The target was a DUF6916 family protein from Sphingomonas: MTEELLPRPMVLEEFTPLVGKIVRVDCEPRNVDLTLVEAAPLPDRGATPRPPFVVIFHSDPKVKLLAGIYAMRSGSFGPALVYLENTVPPRDAVPGHYYQAVFN

The starting binder was a nanobody of 120 residues: QVQLQESGGGLVQAGGSLRLSCAASGSISKFLYMGWYRQAPGKEREQVAGIYLTGGTHYADSVKGRFTISRDNDTVYLQMNSLKPEDTAVYYCAAYSLLSAYSGRSSPYWGQGTQVTVSS

In silico complex, binder last:
């Protein structure tokens, strides 16, 4: 029987230790490594059940993920379901693809 | 502050080999990308090779098959084999810090360069 991974709430402090670390994402045909490049709070207007934040990931140019939900792991973190979507890189960014996960 | 220090340059005969090293100090920040650039007299600085934190690499066409970039944490290496006189240049290490969606852009750091001279 395949073990089912379920969504759970997460907080910024789970991701800040992973900044600069490799994160592995389960996908077909083979798993993909990303670099976690930033984890930062978003403006908190009191409208969300938990303090909102964003996590930014980078893949080298040869690796391209579609937007979707992925099981993600790094060291003792995870596996955990994270929704990734493409985002616009900063000006003069290192080449590759950038993804964000927004938590509200 | 981050400081990059290159080493391993020198004078070598054509067909020979050199291994360049670049060590970063003064920061616990990770670098998303580290690479080697070179500038020959009278020419524009050009990218030679680069390596991402995930291990992805790329090379300029002029060095493919002869040069190998590798990385151990915040130290990057360039193994240069089958050297040719046209490889003569000052070689610079570059490192790009992690990017921040809230703080803006990546800021590259540069070493001071190491001379590589290949005699014919």
């Amino acid at each position: 029987m395949t073990e089912e991974l379920l969504p759970r709430p997460m907080v910024l402090e789970e991701f800040t230790p992973l900044v600069g670390k490799i994160v592995r994402v389960d996908c077909e045909p083979r798993n993909v490594d990303l670099t976690l490049v930033e984890a930062a709070p978003l403006p908190d207007r009191g409208a969300t059940p938990r303090p909102p934040f964003v996590v930014i990931f980078h893949s080298d140019p040869k690796v391209k993920l579609l937007a979707g939900i992925y099981a993600m792991r790094s060291g003792s973190f995870g596996p955990a379901l994270v929704y990734l979507e493409n985002t616009v890189p900063p000006r003069d960014a290192v080449p590759g693809h950038y993804y964000q996960a927004v938590f509200n | 502050q981050v400081q990059l220090q290159e080493s391993g340059g020198g004078l070598v005969q054509a067909g020979g080999s050199l291994r360049l090293s670049c060590a970063a100090s003064g920061s616990i920040s990770k670098f998303l990308y580290m690479g080697w650039y070179r500038q020959a007299p009278g020419k524009e600085r050009e990218q030679v090779a680069g390596i991402y934190l995930t291990g992805g690499t790329h090379y300029a066409d002029s060095v493919k098959g002869r040069f190998t970039i590798s990385r151990d944490n915040d130290t990057v290496y360039l193994q240069m084999n089958s050297l040719k006189p046209e490889d003569t240049a000052v070689y610079y290490c570059a490192a790009y810090s992690l990017l921040s969606a809230y703080s803006g852009r990546s800021s590259p750091y540069w070493g001071q360069g190491t001379q590589v001279t290949v005699s014919s």

The site combined target strand residues, including Gly20, Ile22, Asp33 to Glu38, Ile56 and His58, with loops at Asp60 to Lys62 and around Val94. The nanobody reached it with all three binding loops, CDR1, CDR2 and CDR3. Residues are numbered sequentially along each chain, without an antibody scheme.

All structures and outcomes came from computed predictions of the interface, and none was measured. Each trial made substitutions in the best design so far, called the reference, and was compared with it.

Trial 1 made Leu32Thr/Ser106Asp. In CDR1, Leu32 lay against target Thr35, Val37, His58 and Val94, while Ser106 in CDR3 grazed target Asp92 and Val94. The variant was a poorer predicted binder and could not be placed reliably. Threonine may have been too small and polar for the leucine's site, though the added charge could also have mattered.

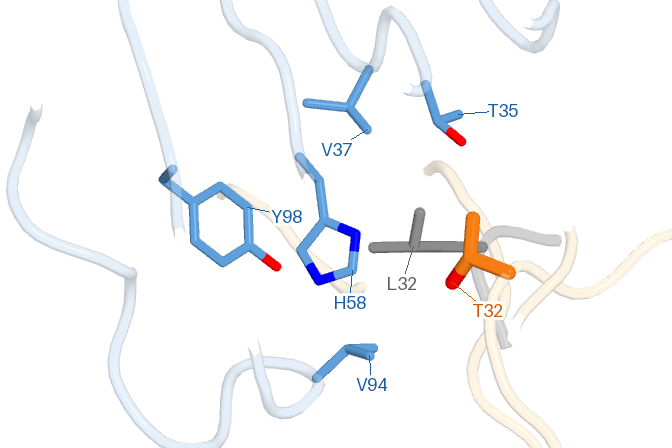
Leu32Thr, with the old side chain gray, the new one orange, and target Thr35, Val37, His58 and Val94 blue. Here and below, any dashes link polar atoms that lie close in one sampled model; some don't hold up in repeat predictions, and the text doesn't count them.

Trial 2, Thr54Trp, enlarged a CDR2 residue that touched target Asp33 and Leu34. This design was expected to be a weaker binder. Its position on the target was uncertain, perhaps because the indole ring lacked room beside the strand.

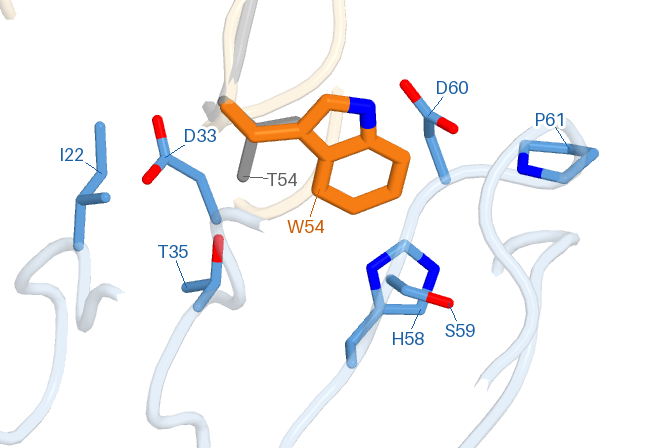
Thr54Trp laid onto the earlier pose, near target Ile22, Asp33 and Thr35.

Trial 3, Leu98Val, shortened a CDR3 side chain resting on target Val19, Gly20 and Val37. The result was a far better predicted binder and became the reference. Val98 kept target Gly20 and Val37, and its neighbours changed partners. Binder Ser100 and Ala101 lost hydrogen bonds to target Glu38, Ala101 formed a backbone hydrogen bond with target Val94, and binder Tyr102 reached target Pro89 and Pro90. The shorter side chain probably let CDR3 settle differently.

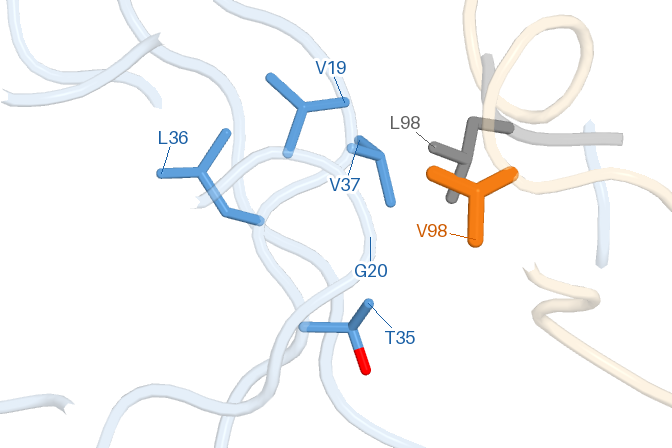
Leu98Val beside target Val19, Gly20 and Val37.

Trial 4 trimmed CDR2 with Tyr52Ala/Thr54Ser. Tyr52 contacted target His58, Asp60 and Pro61 and hydrogen-bonded to the Pro95 backbone; Thr54 met target Asp33 and Leu34. A far poorer predicted binder resulted, with no dependable placement. Loss of the aromatic surface was a plausible cause, although neither substitution was tested alone.

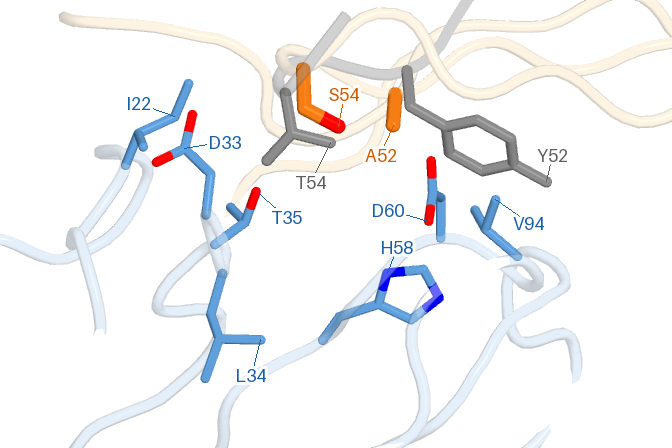
Tyr52Ala/Thr54Ser near target Asp33, Leu34, His58 and Asp60.

Trial 5 introduced Tyr96Trp/Ser106Gly in CDR3, where Tyr96 touched target Val94 and Ser106 touched target Ala93. Expected to be a stronger binder, this variant became the reference. Trp96 stayed on target Val94, and Gly106 had no consistent contact. Either a broader ring over the valine or a more flexible backbone could have helped.

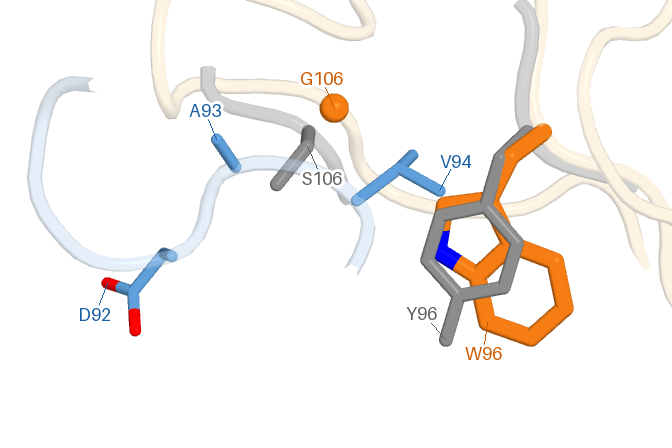
Tyr96Trp/Ser106Gly with target Asp92, Ala93 and Val94.

In trial 6, Gly104Ile added a side chain at a CDR3 position with no regular target partner. The design was a far poorer predicted binder. Ile104 found no partner either, and backbone hydrogen bonds from binder Thr57 to target Lys62 and from binder Ala101 to target Val94 disappeared. Glycine may have permitted a loop shape that branched isoleucine resisted.

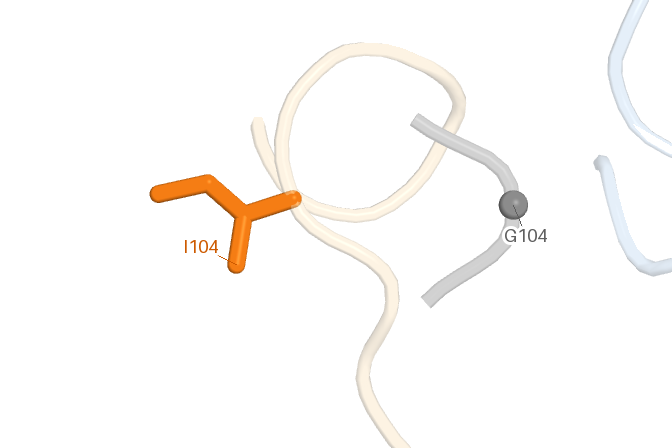
Gly104Ile, with the old binder laid onto the new pose and no target residue near enough to draw.

Trial 7 made Ala101Arg, replacing the CDR3 alanine that both touched target Val94 and bonded to its backbone. A far weaker binder was expected. Arg101 lay against target Ile56 instead, binder Tyr102 lost target Ile56 and Pro89, and the bond to target Lys62 vanished. The long arginine apparently displaced its neighbour.

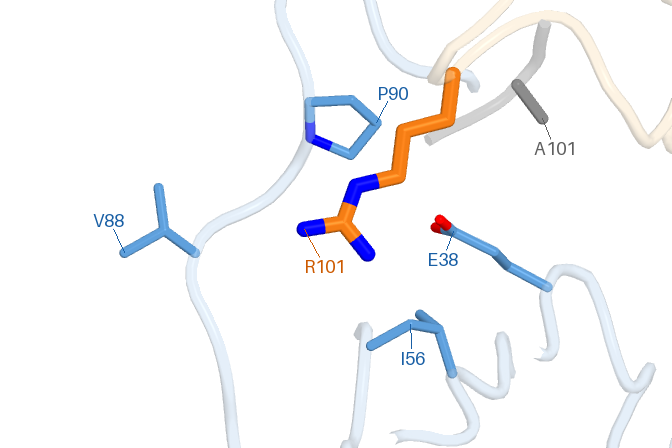
Ala101Arg near target Glu38, Ile56 and Pro90, with the old binder laid onto the new pose.

Trial 8, Ala101Gly, removed the same alanine's methyl group from beside target Val94. This gave a poorer predicted binder. Gly101 retained the backbone bond but lost the packing, and the bond to target Lys62 was again absent. The methyl group likely supplied useful nonpolar contact or steadied the loop.

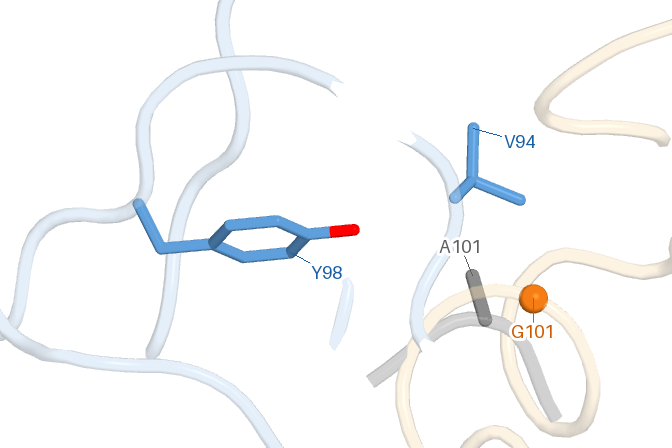
Ala101Gly beside target Val94 and Tyr98.

Trial 9, Ile28Thr/Ser103Arg, changed residues in CDR1 and CDR3 that had no lasting contact with the target. Predicted binding was about the same, so the reference stood. Thr28 remained uninvolved, while Arg103 formed a salt bridge with target Glu38. The cost of drawing charges away from water may have offset their attraction.

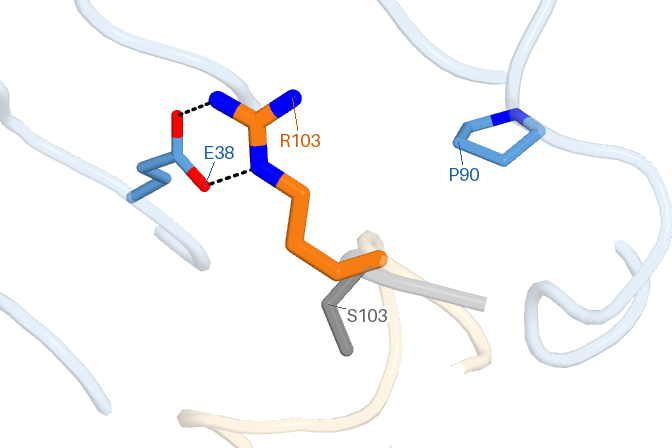
Ser103Arg with target Glu38 and Pro90.

Trial 10 tried Tyr33Arg/Ser103Arg. Tyr33 in CDR1 rested on target Val94, and Ser103 had no steady partner. This pair made a better predicted binder and was carried forward. Arg33 still touched target Val94, and Arg103 again paired with target Glu38. Since that bridge had brought no net gain in trial 9, Arg33 or the combination probably mattered, perhaps by complementing the site's acidic residues.

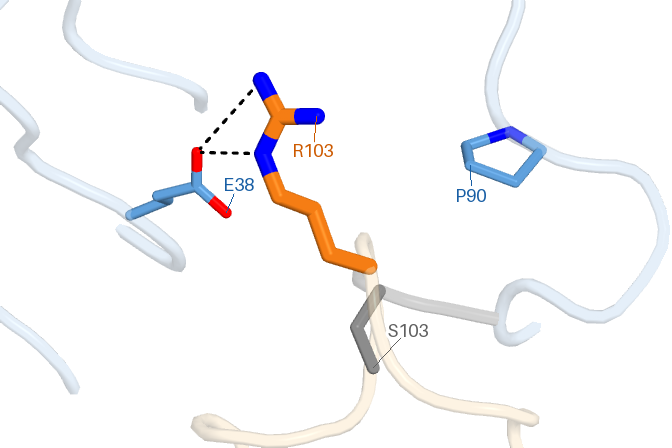
The Ser103Arg substitution near target Glu38 and Pro90.

In trial 11, His58Asn replaced the binder's CDR2 histidine, which leaned on target Pro61 and Lys62. The variant was expected to bind about as well as the reference and was not kept. Asn58 made no persistent contact, suggesting that the histidine's contacts contributed little.

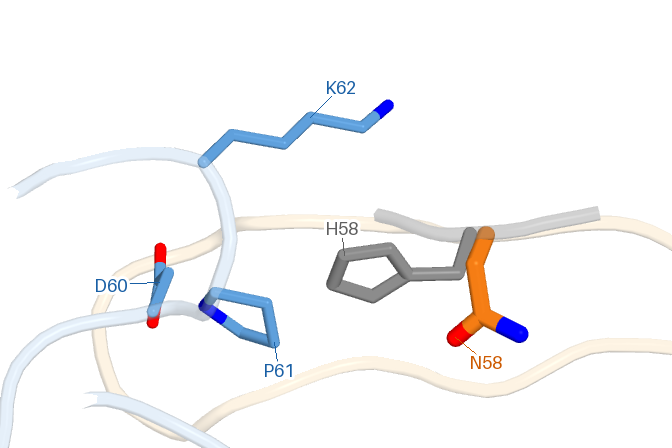
Binder His58Asn beside target Asp60, Pro61 and Lys62.

Trial 12 made Arg33Glu/Leu99Ala. Arg33 contacted target Val94, and Leu99 in CDR3 only brushed target Val19. The design was a far poorer predicted binder, with no reliable pose. A negative charge may have suited this acidic site badly, but the leucine could also have supported CDR3.

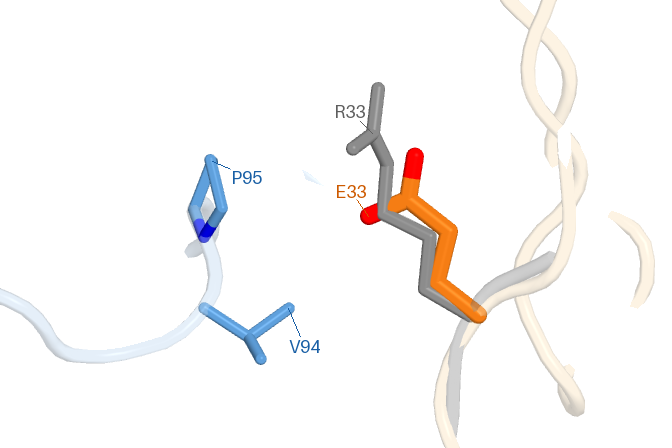
Arg33Glu laid onto the earlier pose, near target Val94 and Pro95.

Trial 13 combined Lys30Ser/Gly56Ser/His58Tyr. Lys30 in CDR1 and Gly56 in CDR2 skimmed target Gly20 and Asp60 respectively, while binder His58 met target Pro61 and Lys62. Predicted binding was essentially unchanged, and the reference stayed. Ser30 hydrogen-bonded to the target Gly20 backbone and Ser56 to target Asp60, but Tyr58 had no steady contact and binder Thr54 lost target Leu34. Gains and losses may have cancelled.

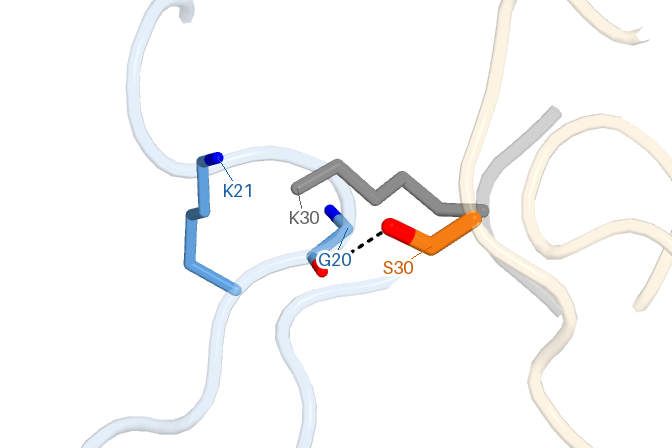
Lys30Ser beside target Gly20 and Lys21.

Trial 14 introduced Leu32Met/Tyr102Ile/Gly106Val. Leu32 sat on target Thr35, Val37, His58 and Val94; Tyr102 spanned target Ile56, Pro89, Pro90 and Tyr98; Gly106 grazed target Asp92. This variant was expected to be a far weaker binder. Met32 lost target Thr35, Ile102 moved to target Val37 and Glu38, and Val106 met target Asp92 and Ala93. Binder Ala101 also lost its hold on target Val94, suggesting that together the substitutions shifted CDR3 out of its favorable seat.

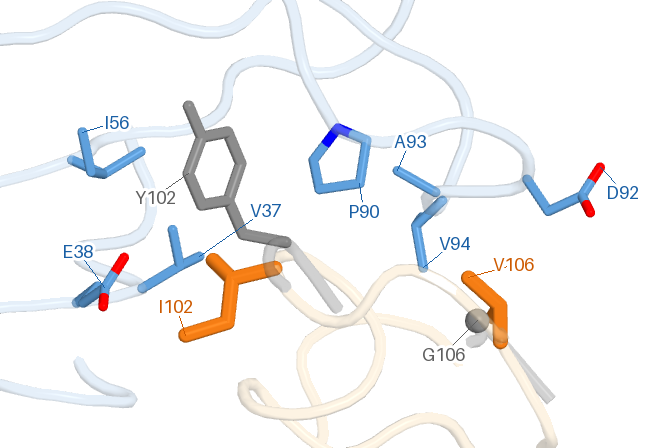
Tyr102Ile/Gly106Val among target Val37, Glu38, Ile56, Pro90 and Asp92.

Trial 15 made Lys30Ser/Tyr52Trp/His58Asn. Lys30 brushed target Gly20, and binder His58 touched target Pro61 and Lys62. Tyr52 lay on target His58, Asp60 and Pro61 and bonded to the Pro95 backbone. A better predicted binder emerged and became the reference.

Trp52 gave up that hydrogen bond but added target Val94, which binder Arg33 released. Ser30 bonded to the target Gly20 backbone, Asn58 had no regular partner, and binder Thr54 gained target Ile22. The larger ring was the likeliest contributor, since the other substitutions had appeared in neutral trials, but it was never isolated.

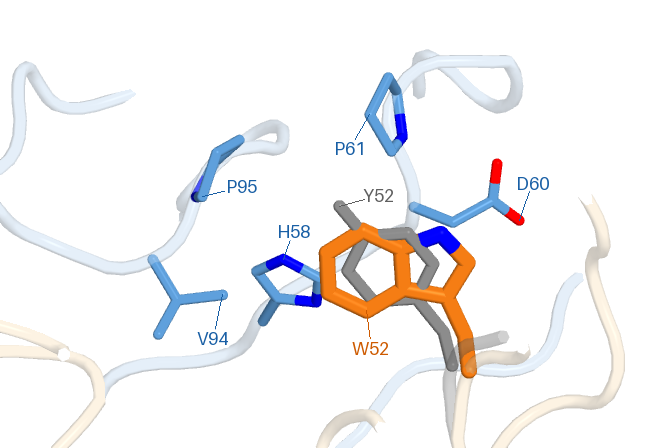
Tyr52Trp with target His58, Asp60, Pro61, Val94 and Pro95.

Trial 16, Trp96Leu/Val98Leu, changed the tryptophan on target Val94 and the valine on target Gly20 and Val37. It produced a far poorer predicted binder. Both leucines kept those contacts and Leu98 regained target Val19, but binder Leu32 lost target Val37, His58 and Val94. Consistent with trial 3, leucine at 98 may have been too long for a close fit, though losing the ring could also have hurt.

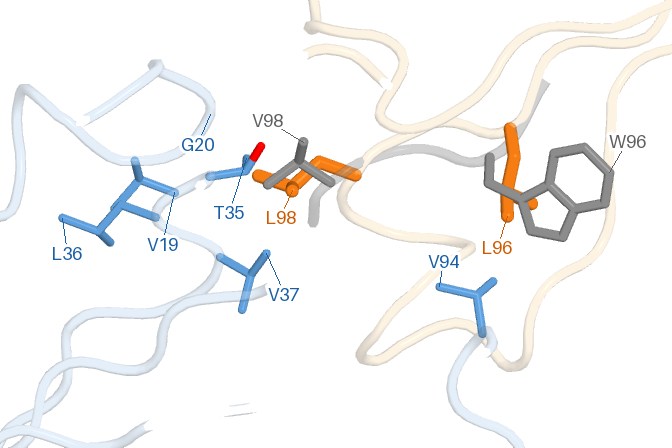
Trp96Leu/Val98Leu near target Val19, Gly20, Val37 and Val94.

Trial 17 tried Thr54Leu/Leu99Tyr. Thr54 nestled against target Ile22, Asp33 and Leu34, while Leu99 scarcely reached target Val19. The variant was expected to be a far weaker binder, and its placement was uncertain. Crowding at position 54 would fit trial 2, although the tyrosine could not be ruled out.

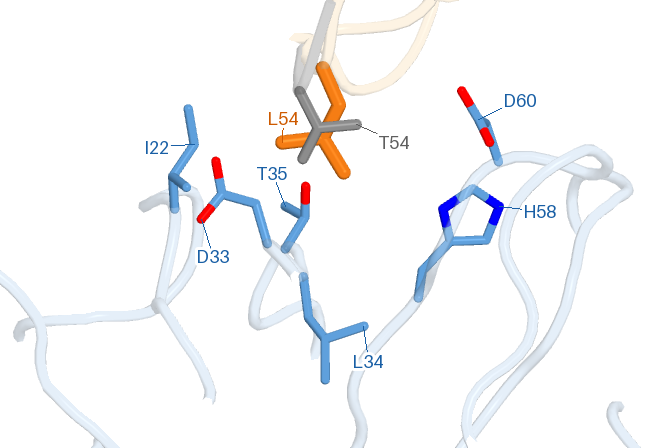
Thr54Leu beside target Ile22, Asp33 and Leu34.

In trial 18, Ala101Trp/Arg103Ser replaced the alanine bonded to target Val94 and the arginine paired with target Glu38. The outcome was a far poorer predicted binder without a trustworthy pose. Tryptophan probably overfilled the alanine's space, and serine could not supply a salt bridge.

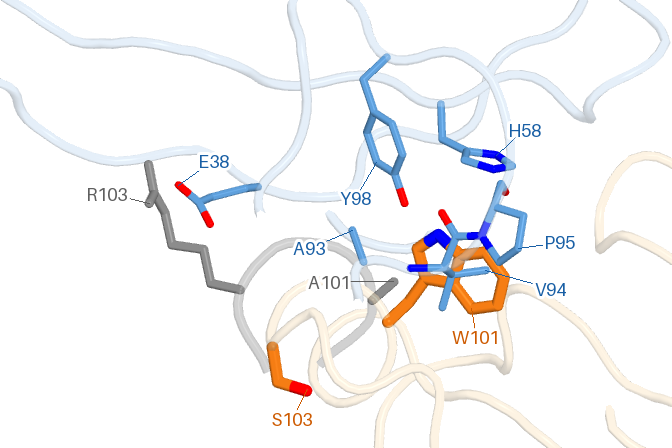
Ala101Trp/Arg103Ser laid onto the earlier pose, near target Glu38, Val94 and Tyr98.

Trial 19 made Leu32Thr alone, where the leucine still touched target Thr35, Val37, His58 and Val94. A far weaker binder was expected, and no convincing pose emerged. This isolated a substitution from trial 1 and suggested that bridging the target's strands and loop needed leucine's nonpolar reach.

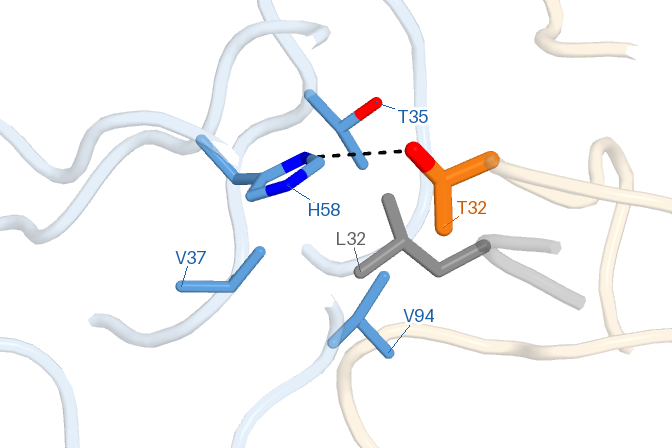
Leu32Thr with target Thr35, Val37, His58 and Val94.

The best design overall came from trial 15 and carried Lys30Ser/Tyr33Arg/Tyr52Trp/His58Asn/Tyr96Trp/Leu98Val/Ser103Arg/Ser106Gly. It was a far better predicted binder than the start, with a confidently modelled interface.

Its sequence was: QVQLQESGGGLVQAGGSLRLSCAASGSISSFLRMGWYRQAPGKEREQVAGIWLTGGTNYADSVKGRFTISRDNDTVYLQMNSLKPEDTAVYYCAAWSVLSAYRGRGSPYWGQGTQVTVSS

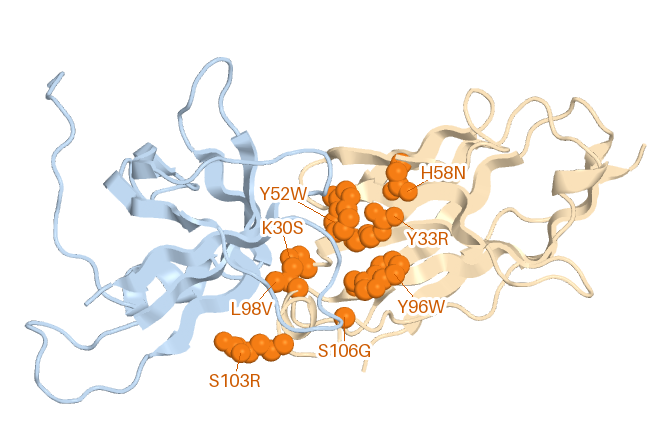
The final complex, with the target pale blue, the binder pale orange and side chains that differ from the start as orange spheres.

Against this target, the predictions favored nonpolar packing around target Val94 and the neighbouring strands. On the binder, that meant leucine at 32 and large aromatic side chains at 52, 96 and 102. Close fits favored compact residues: valine at 98, threonine at 54, and alanine at 101, whose backbone bonded to target Val94. Glycine was preferred at 104 despite its lack of contacts, and Gly106 ended up bonded to the backbone of target Asp92. Arginines at 33 and 103 helped as a pair, with the latter facing target Glu38.

The predictions argued against bulk at binder positions 54, 98, 101 and 104, against removing the methyl group at 101, and against threonine at 32. Designs that lost one of the three aromatic side chains or placed an acid at 33 also fared badly, though always alongside other substitutions. New hydrogen bonds or a salt bridge at the edge of the site did not in themselves ensure a better predicted binder.